Nanobody design against an SRPBCC family protein

The target was an SRPBCC family protein from Alphaproteobacteria.

Target sequence: MTTIQKTVRINADIDSVWAKISDTAGISNLIGFLASSVQNGDTRTCTLDQGGELVEKIISVDPKLKRVMYSITKSPLNMEFHAASMQVNETENGSELVWTVDLLPPESVEHMEPMLAGACADMETTLAS

Starting nanobody, numbered sequentially along the chain: QVQLQESGGGLVQAGGSLRLSCAASGRTDSIRIVGWFRQAPGKEREFVAAIYWYTGFTKYVDSVKGRFTISRDNSKNTVYLEMNSLKPEDTAVYYCGALTGPGRLPLSVSEIDYWGQGTQVTVSS

A model of the two together, with the target as the first chain:
């Protein structure tokens, strides 16, 4: 099992960051390569700007923990397993997002990690706005 | 700041191939998307192809699909445009441009934060 973890430092207060992270239907507003996202109940469908879709199940949105957990159930990557959490924490000078992704097979890391890196780079800005 | 330098232009017969390079320097960690644009005499600069800096996702204008390939060499901070099956209508000055914030393809000219100087491609019939 392969785990990817990224930490994003955000120059904004935890409540404003959590408001954006907990708005799960709005994820495409935070990440440039997501052309759109729509959510019906706990099913979120993101359209990739290059083409293709990510279909995701929102597993939990926990305001006490300030944590979202989700899983990609359909994607171009043909993964056997995917689970991810987005944990928002307060820091001395702002906030941080800890984004953890567990996936199979291990070969999927080659494609998932660059996507996560690009998303984190955007979120440093879009979560602080 | 980001500096961009194009190279690889020239004169080629129709059906031929060229490879353009766009070398990035400066604050290259700020780059999110690099695109190739072209401008024929008397025409506006138009989008040709682009690549997301981190993910490698690409898009092309329809007229070059299957003929042109955009790519990035991670170790050299360089983006390439491999142009095959060139036609006289591909004759233009080719520019690379960089977007340094969140963005989406296709790019418009107005979204680009930094431009290279351009490189001339001439395709003879």
């Amino acid at each position: 099992m392969t785990t990817i973890q990224k930490t994003v430092r955000i120059n904004a207060d935890i409540d404003s960051v959590w408001a954006k992270i907990s708005d799960t239907a709005g994820i495409s507003n935070l990440i440039g390569f997501l052309a759109s996202s729509v959510q019906n109940g706990d099913t979120r469908t993101c359209t990739l700007d290059q083409g293709g879709e990510l279909v995701e199940k929102i597993i939990s949105v926990d305001p006490k923990l300030k944590r979202v957990m989700y899983s990609i159930t359909k994607s171009p990557l043909n993964m056997e397993f995917h689970a991810a959490s987005m944990q928002v924490n307060e820091t001395e000078n702002g906030s941080e997002l800890v984004w953890t992704v567990d996936l199979l097979p291990p070969e999927s890391v080659e494609h998932m990690e660059p996507m996560l890196a690009g998303a984190c780079a955007d979120m440093e800005t879009t979560l602080a706005s | 700041q980001v500096q961009l330098q194009e190279s690889g232009g020239g004169l080629v017969q129709a059906g031929g191939s060229l490879r353009l390079s766009c070398a990035a320097s400066g604050r290259t960690d700020s780059i999110r998307i690099v695109g190739w644009f072209r401008q024929a005499p008397g025409k506006e600069r138009e989008f040709v192809a682009a690549i997301y800096w981190y993910t490698g996702f690409t898009k092309y204008v329809d007229s070059v699909k299957g003929r042109f390939t955009i790519s990035r060499d991670n170790s050299k901070n360089t983006v390439y445009l491999e142009m095959n099956s060139l036609k006289p209508e591909d004759t233009a000055v080719y520019y690379c441009g960089a977007l340094t914030g969140p963005g989406r393809l296709p790019l418009s000219v107005s979204e680009i934060d930094y431009w290279g100087q351009g490189t001339q491609v001439t395709v003879s019939s």

All structures and changes in binding described here were predictions, not measurements.

The first trial, F57S in the nanobody's CDR2, ranked far worse than the starting design. Phe57 had rested against the target's Phe33, Gln50 and Met115, and with serine the complex could not be modelled reliably. A small hydroxyl side chain probably left this largely nonpolar patch uncovered.

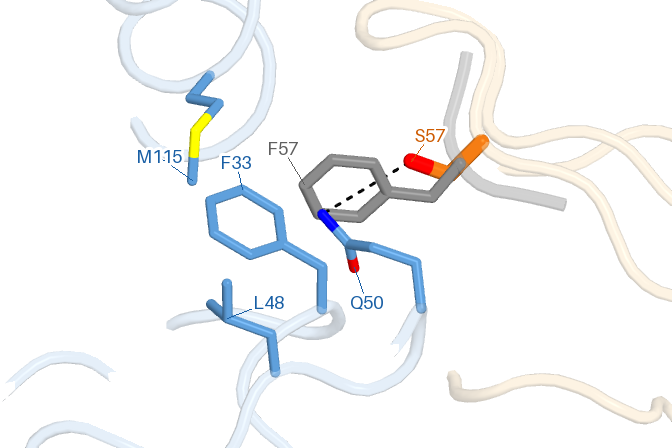
F57S near the target's Phe33, Leu48, Gln50 and Met115, with the old side chain in gray, the new one in orange and target residues in blue. In every panel, a dashed line is a polar contact in that particular model; the text goes by what most predictions agree on, which may be fewer bonds.

T55A, also in CDR2, was predicted to improve binding and became the parent sequence, the design on which further changes were made. Thr55 had touched the target's Phe33 and Met115, whereas alanine met only Phe33. The gain despite a lost contact suggested that a small nonpolar group sat more comfortably here than a branched, polar one.

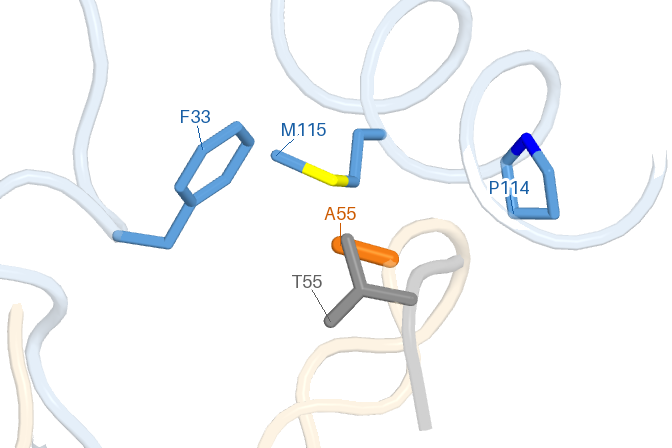
T55A with the target's Phe33, Pro114 and Met115.

The neighboring change G56D ranked far lower. Gly56 had made no consistent contact with the target, so lost contacts could not explain why the aspartate variant had no dependable binding mode. Glycine can adopt backbone angles that other residues resist, and CDR2 may have needed that freedom.

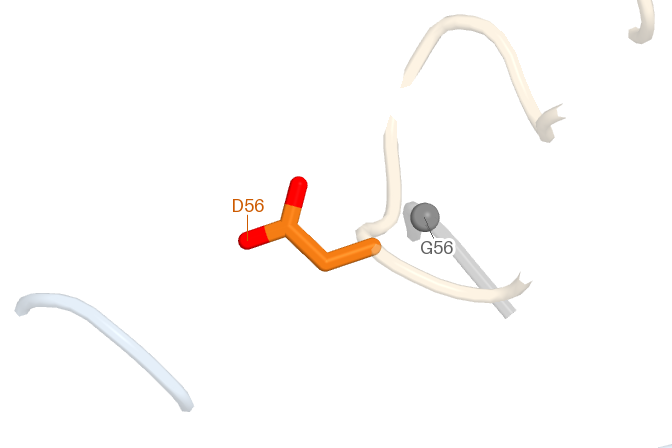
G56D, with no target residue near enough to be drawn.

In CDR3, R104W was predicted to impair binding severely. Arg104 had formed hydrogen bonds to the target backbone at Ser28, Gly32 and Leu34 and lain against Ala35 and Asp49. Tryptophan gave no credible complex. Its rigid ring, with a single hydrogen-bond donor, was probably a poor substitute for a flexible cation able to reach several backbone carbonyls.

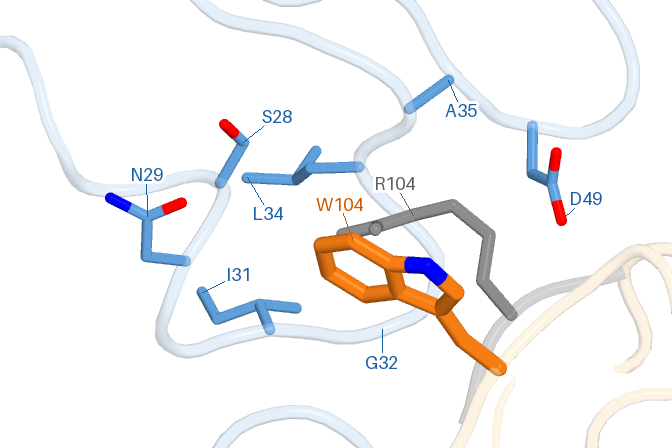
R104W overlaid on the earlier design's pose, with target residues including Ser28, Gly32, Leu34 and Asp49.

The next trial combined Y52D in CDR2 with G103R in CDR3 and ranked far worse. The nanobody's Tyr52 had covered the target's Gly32, Phe33 and Asp49, with hydrogen bonds to Asp49 and the Gly32 backbone, while Gly103 had only grazed Gly32. The variant could not be placed with confidence. Trading the ring for a negative charge near Asp49 was a plausible cause, though the added bulk at 103 could also have been responsible.

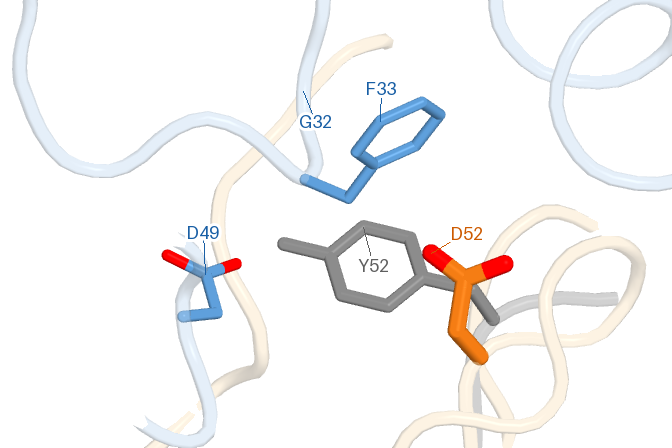
Y52D with the target's Gly32, Phe33 and Asp49.

Y54M in CDR2 and P102V in CDR3 together ranked better, and both entered the parent sequence. Tyr54 had lain along a target helix at Ala117, Gly118 and Ala121, and methionine kept the first two contacts. Valine retained Pro102's contacts with the target's Asp122 and Thr126 but not Thr125. The nanobody's Arg32 also lost its salt bridge to Asp122 and its hydrogen bond to the Ala121 backbone. These losses did not explain the improvement, and neither change could be credited alone.

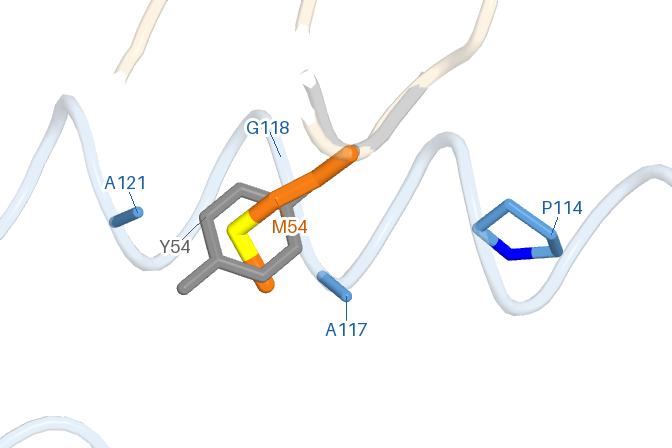
Y54M with the target's Pro114, Ala117, Gly118 and Ala121.

With F57H, the design ranked far below the parent sequence, in which Phe57 contacted the target's Leu48 as well as Phe33, Gln50 and Met115. Histidine yielded no reliable model of the complex. It preserved a flat ring, but apparently one too small or too polar for this patch.

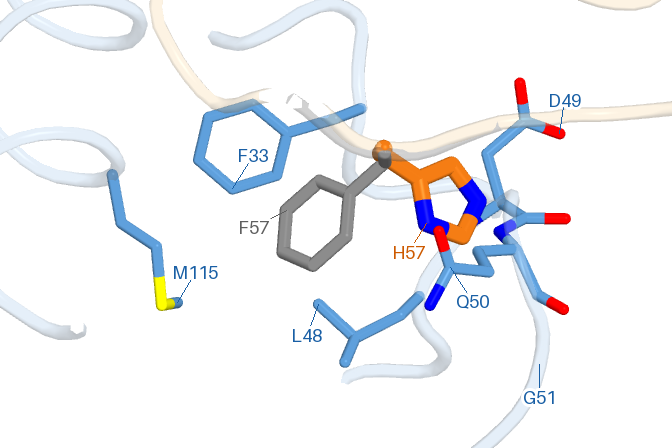
F57H overlaid on the earlier design's pose, with target residues including Phe33, Leu48, Gln50 and Met115.

A large loss of binding was also predicted for F57R, which left the nanobody's placement uncertain. Arginine had the length to reach the surface Phe57 had covered, but would have brought a charge up against the target's Phe33, Leu48 and Met115. Alongside serine and histidine, it suggested that the site required hydrophobic character as well as size.

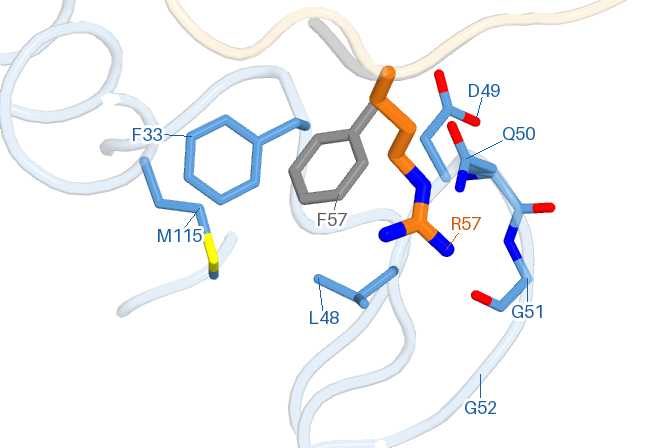
R57 from the F57R change overlaid on the earlier design's pose, with target residues including Phe33, Leu48, Gln50 and Met115.

Pairing R32Y in CDR1 with F57Y ranked far worse. In the parent sequence, Arg32 leaned on the target's Ala121 and Phe57 occupied its usual patch, but the double variant had no trustworthy pose. Tyrosine at 57 added only a hydroxyl, which may have been hard to bury, while tyrosine at 32 removed a positive charge near the target's Asp122. The trial could not separate these effects.

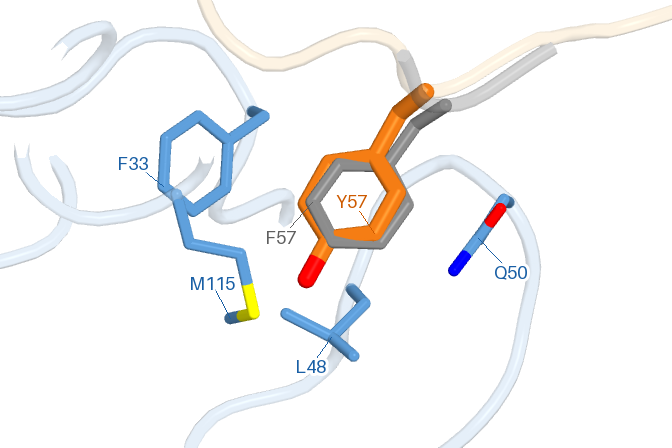
F57Y with the target's Phe33, Leu48, Gln50 and Met115.

On its own, R32F was predicted to impair binding greatly, again without a well-defined complex. Arg32's modest contact with the target's Ala121 thus understated its importance. Its charge may have complemented Asp122 even without a steady salt bridge, or a ring may not have fitted. An aromatic residue at 32 might therefore have been enough to spoil the previous trial, leaving the effect of F57Y unknown.

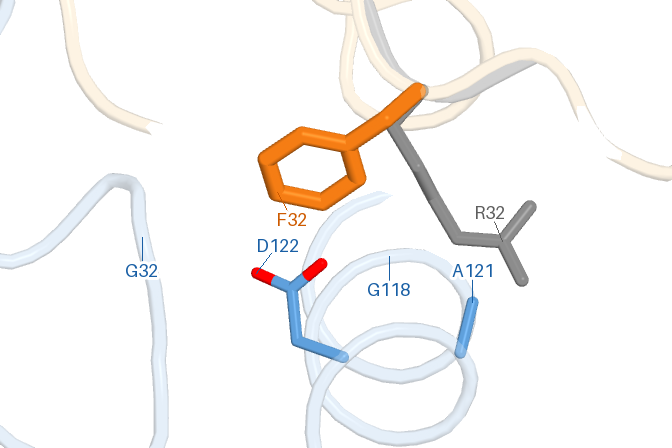
R32F overlaid on the earlier design's pose, with the target's Gly32, Gly118, Ala121 and Asp122.

R104K ranked higher and was carried forward. Lysine kept arginine's hydrogen bonds to the target backbone at Ser28, Gly32 and Leu34, added one at Ile31, and lay against Gly32 instead of Ala35. Its compact ammonium group probably fitted this cluster of carbonyls better than arginine's broad, flat tip. Elsewhere, the nanobody's Val102 gained contact with the target's Thr125 and Leu105 with Asp49, while Lys59 lost its salt bridge to Asp49.

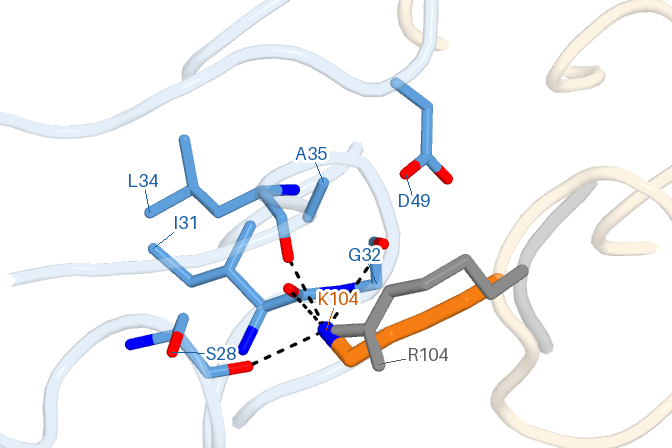
R104K with the target's Ser28, Ile31, Gly32, Leu34, Ala35 and Asp49.

P106D, further along CDR3, was predicted to improve binding and joined the parent sequence. Pro106 had no regular target contact, and aspartate put a negative charge close to the target's Asp49, which would ordinarily be unfavorable. The benefit may have been indirect, since the nanobody's Lys59 regained its salt bridge to Asp49 and Lys104 came to rest against that residue. However, Lys104 lost its hydrogen bond to Ser28, and Val102 drew away from Thr125 and Thr126, so the contacts offered no clear explanation.

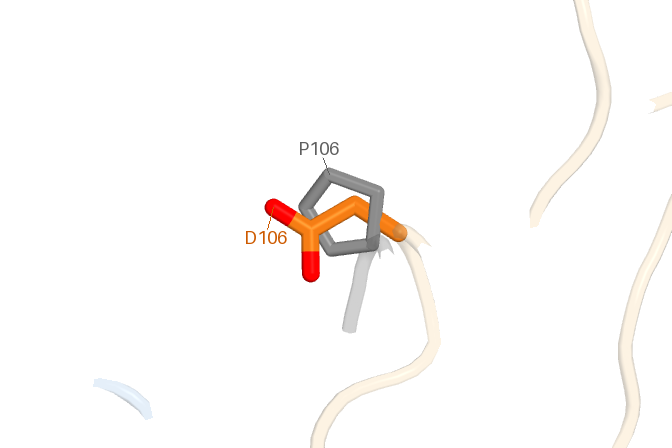
P106D, with no target residue within drawing range.

Next, L105T ranked far lower, and no convincing complex emerged. Leu105 had pressed against the target's Asp49 and bonded to it through its own backbone. Threonine could in principle make the same backbone bond, so the loss more likely came from its shorter side chain, branched next to the backbone, fitting poorly or altering the loop.

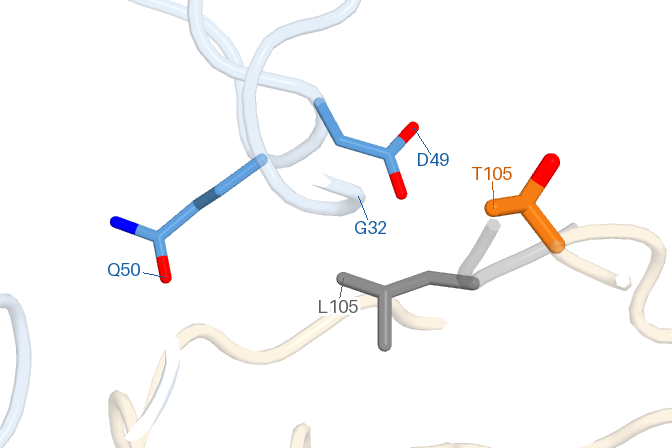
L105T overlaid on the earlier design's pose, with the target's Gly32, Asp49 and Gln50.

G56L with K104Q ranked worse than the parent sequence. Gly56 had brushed the target's Gln50, and leucine added only a glancing contact with Pro114. Glutamine at 104 kept the hydrogen bond to the target's Gly32 backbone and the contact with Asp49, but lost lysine's bond to Leu34 and its packing against Gly32. That was consistent with a preference for a cation at 104, although leucine at 56 may have shared the blame.

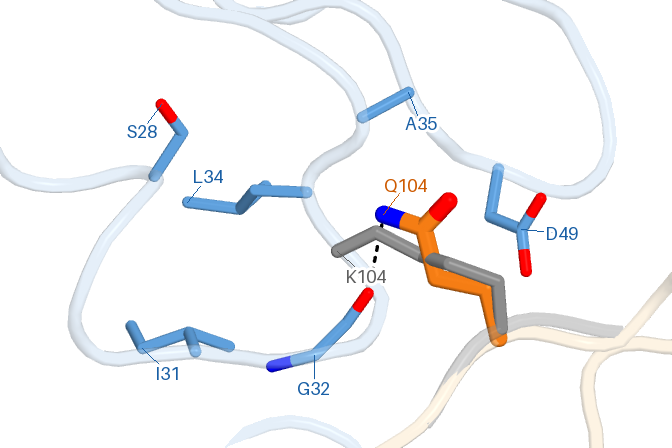
K104Q with the target's Ser28, Ile31, Gly32, Leu34, Ala35 and Asp49.

L105Y was predicted to impair binding sharply. Leucine's packing and backbone hydrogen bond at the target's Asp49 gave way to a model too uncertain to interpret. With both a smaller polar residue and a larger aromatic one ranking poorly, the position seemed to depend on leucine's shape and aliphatic character.

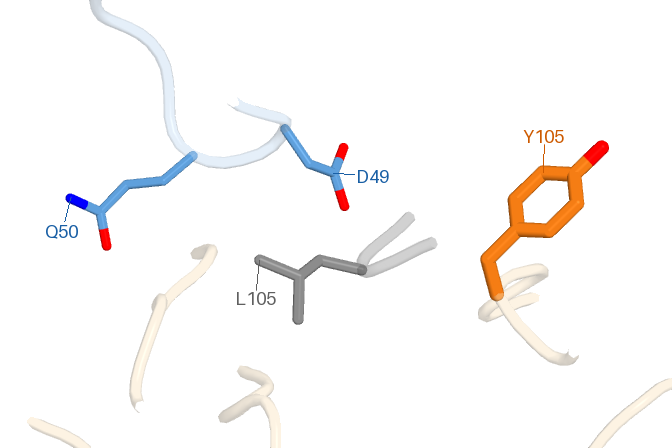
L105Y overlaid on the earlier design's pose, with the target's Asp49 and Gln50.

The ranking stayed about the same with T58H in CDR2, and the parent sequence kept threonine. Both residues formed a hydrogen bond to the target's Gln50 through their own backbone, which probably explained why the side chain mattered little.

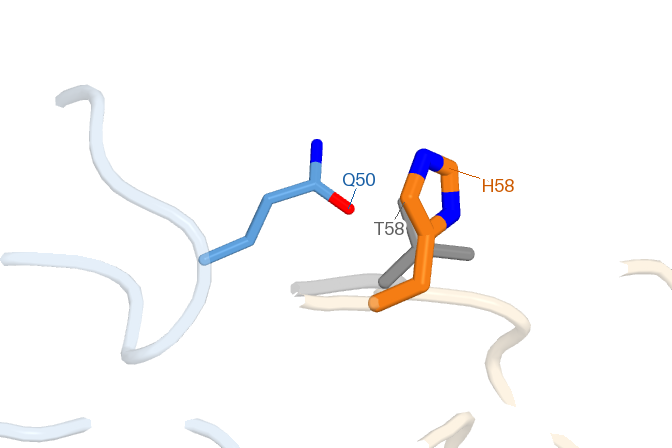
T58H with the target's Gln50.

G56V ranked far worse. Valine settled against the target's Pro114 in place of glycine's faint contact with Gln50. The nanobody's Tyr52 meanwhile gained a hydrogen bond to the target's Phe33 backbone and lost its packing on Asp49, hinting that CDR2 had shifted. Every variant that replaced Gly56 had ranked lower, as would be expected if the loop relied on glycine for its shape.

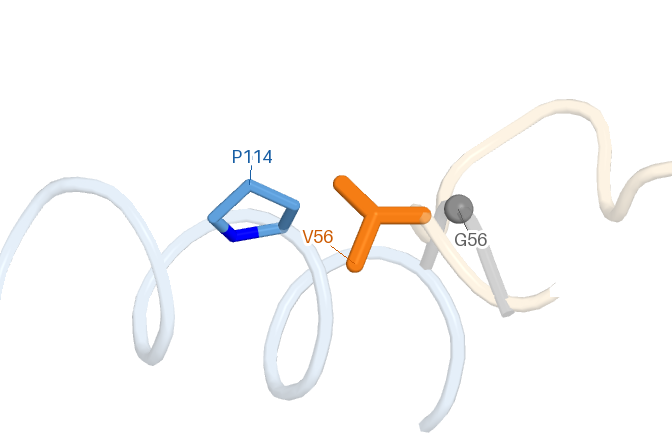
G56V with the target's Pro114.

For A55N, the prediction was a large impairment of binding. Alanine had sat against the target's Phe33, whereas asparagine met Pro114 and Met115 instead, and the nanobody's Tyr52 picked up a hydrogen bond to the Phe33 backbone. A polar amide probably suited these nonpolar neighbors poorly. Like threonine, it reached Met115 yet ranked below alanine, pointing to a preference for a small nonpolar side chain.

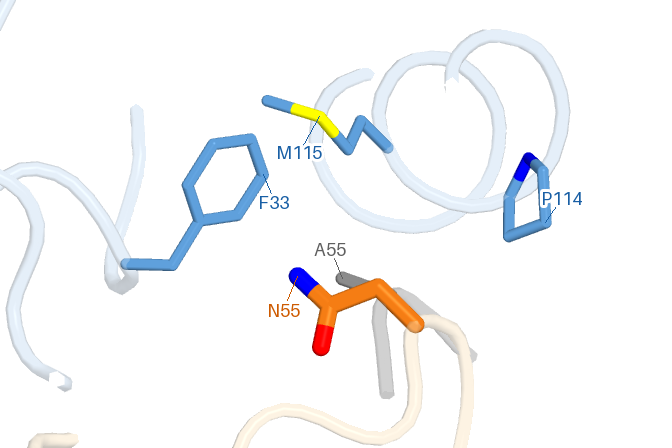
A55N with the target's Phe33, Pro114 and Met115.

The best design overall carried Y54M, T55A, P102V, R104K and P106D. It ranked far better than the starting nanobody, and its interface was modelled with confidence, with Arg32 once more forming a salt bridge to the target's Asp122.

Final sequence: QVQLQESGGGLVQAGGSLRLSCAASGRTDSIRIVGWFRQAPGKEREFVAAIYWMAGFTKYVDSVKGRFTISRDNSKNTVYLEMNSLKPEDTAVYYCGALTGVGKLDLSVSEIDYWGQGTQVTVSS

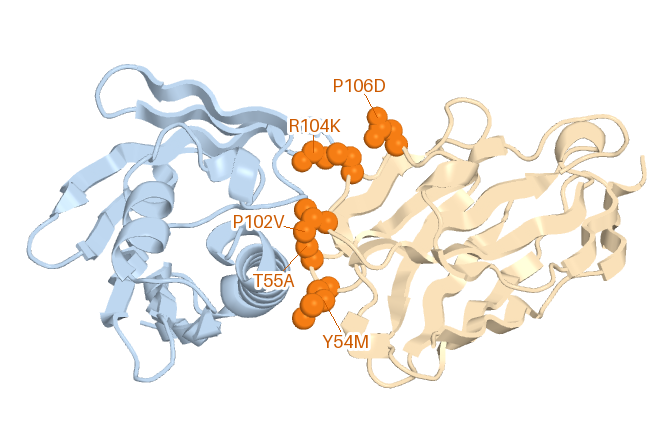
The whole final complex, with the target in pale blue, the nanobody in pale orange and the side chains that differ from the start as orange spheres.

The predictions favored a binder that covered the target's Phe33 patch with nonpolar side chains and met the surrounding backbone and acidic residues with hydrogen-bond donors and positive charges. On the nanobody, that meant phenylalanine at 57 against the target's Phe33, Leu48, Gln50 and Met115, with alanine at 55 and glycine at 56. Lysine at 104 best served the target backbone at Gly32 and Leu34. The target's Asp49 was held by the nanobody's Tyr52, Lys59 and Leu105, although Lys59 was never varied and Tyr52 was changed only in a pair. Along the target helix from Ala117 to Asp122, the favored arrangement was arginine at 32 with methionine at 54 and valine at 102, the last two supported only jointly. Aspartate at 106 was preferred to proline for unclear reasons, and position 58 tolerated histidine.

The predictions argued against polar or charged replacements at 57, larger polar residues at 55, side chains at 56, aromatic rings at 32, 104 or 105, and threonine at 105. They rewarded the fit of a few key side chains more than added contacts.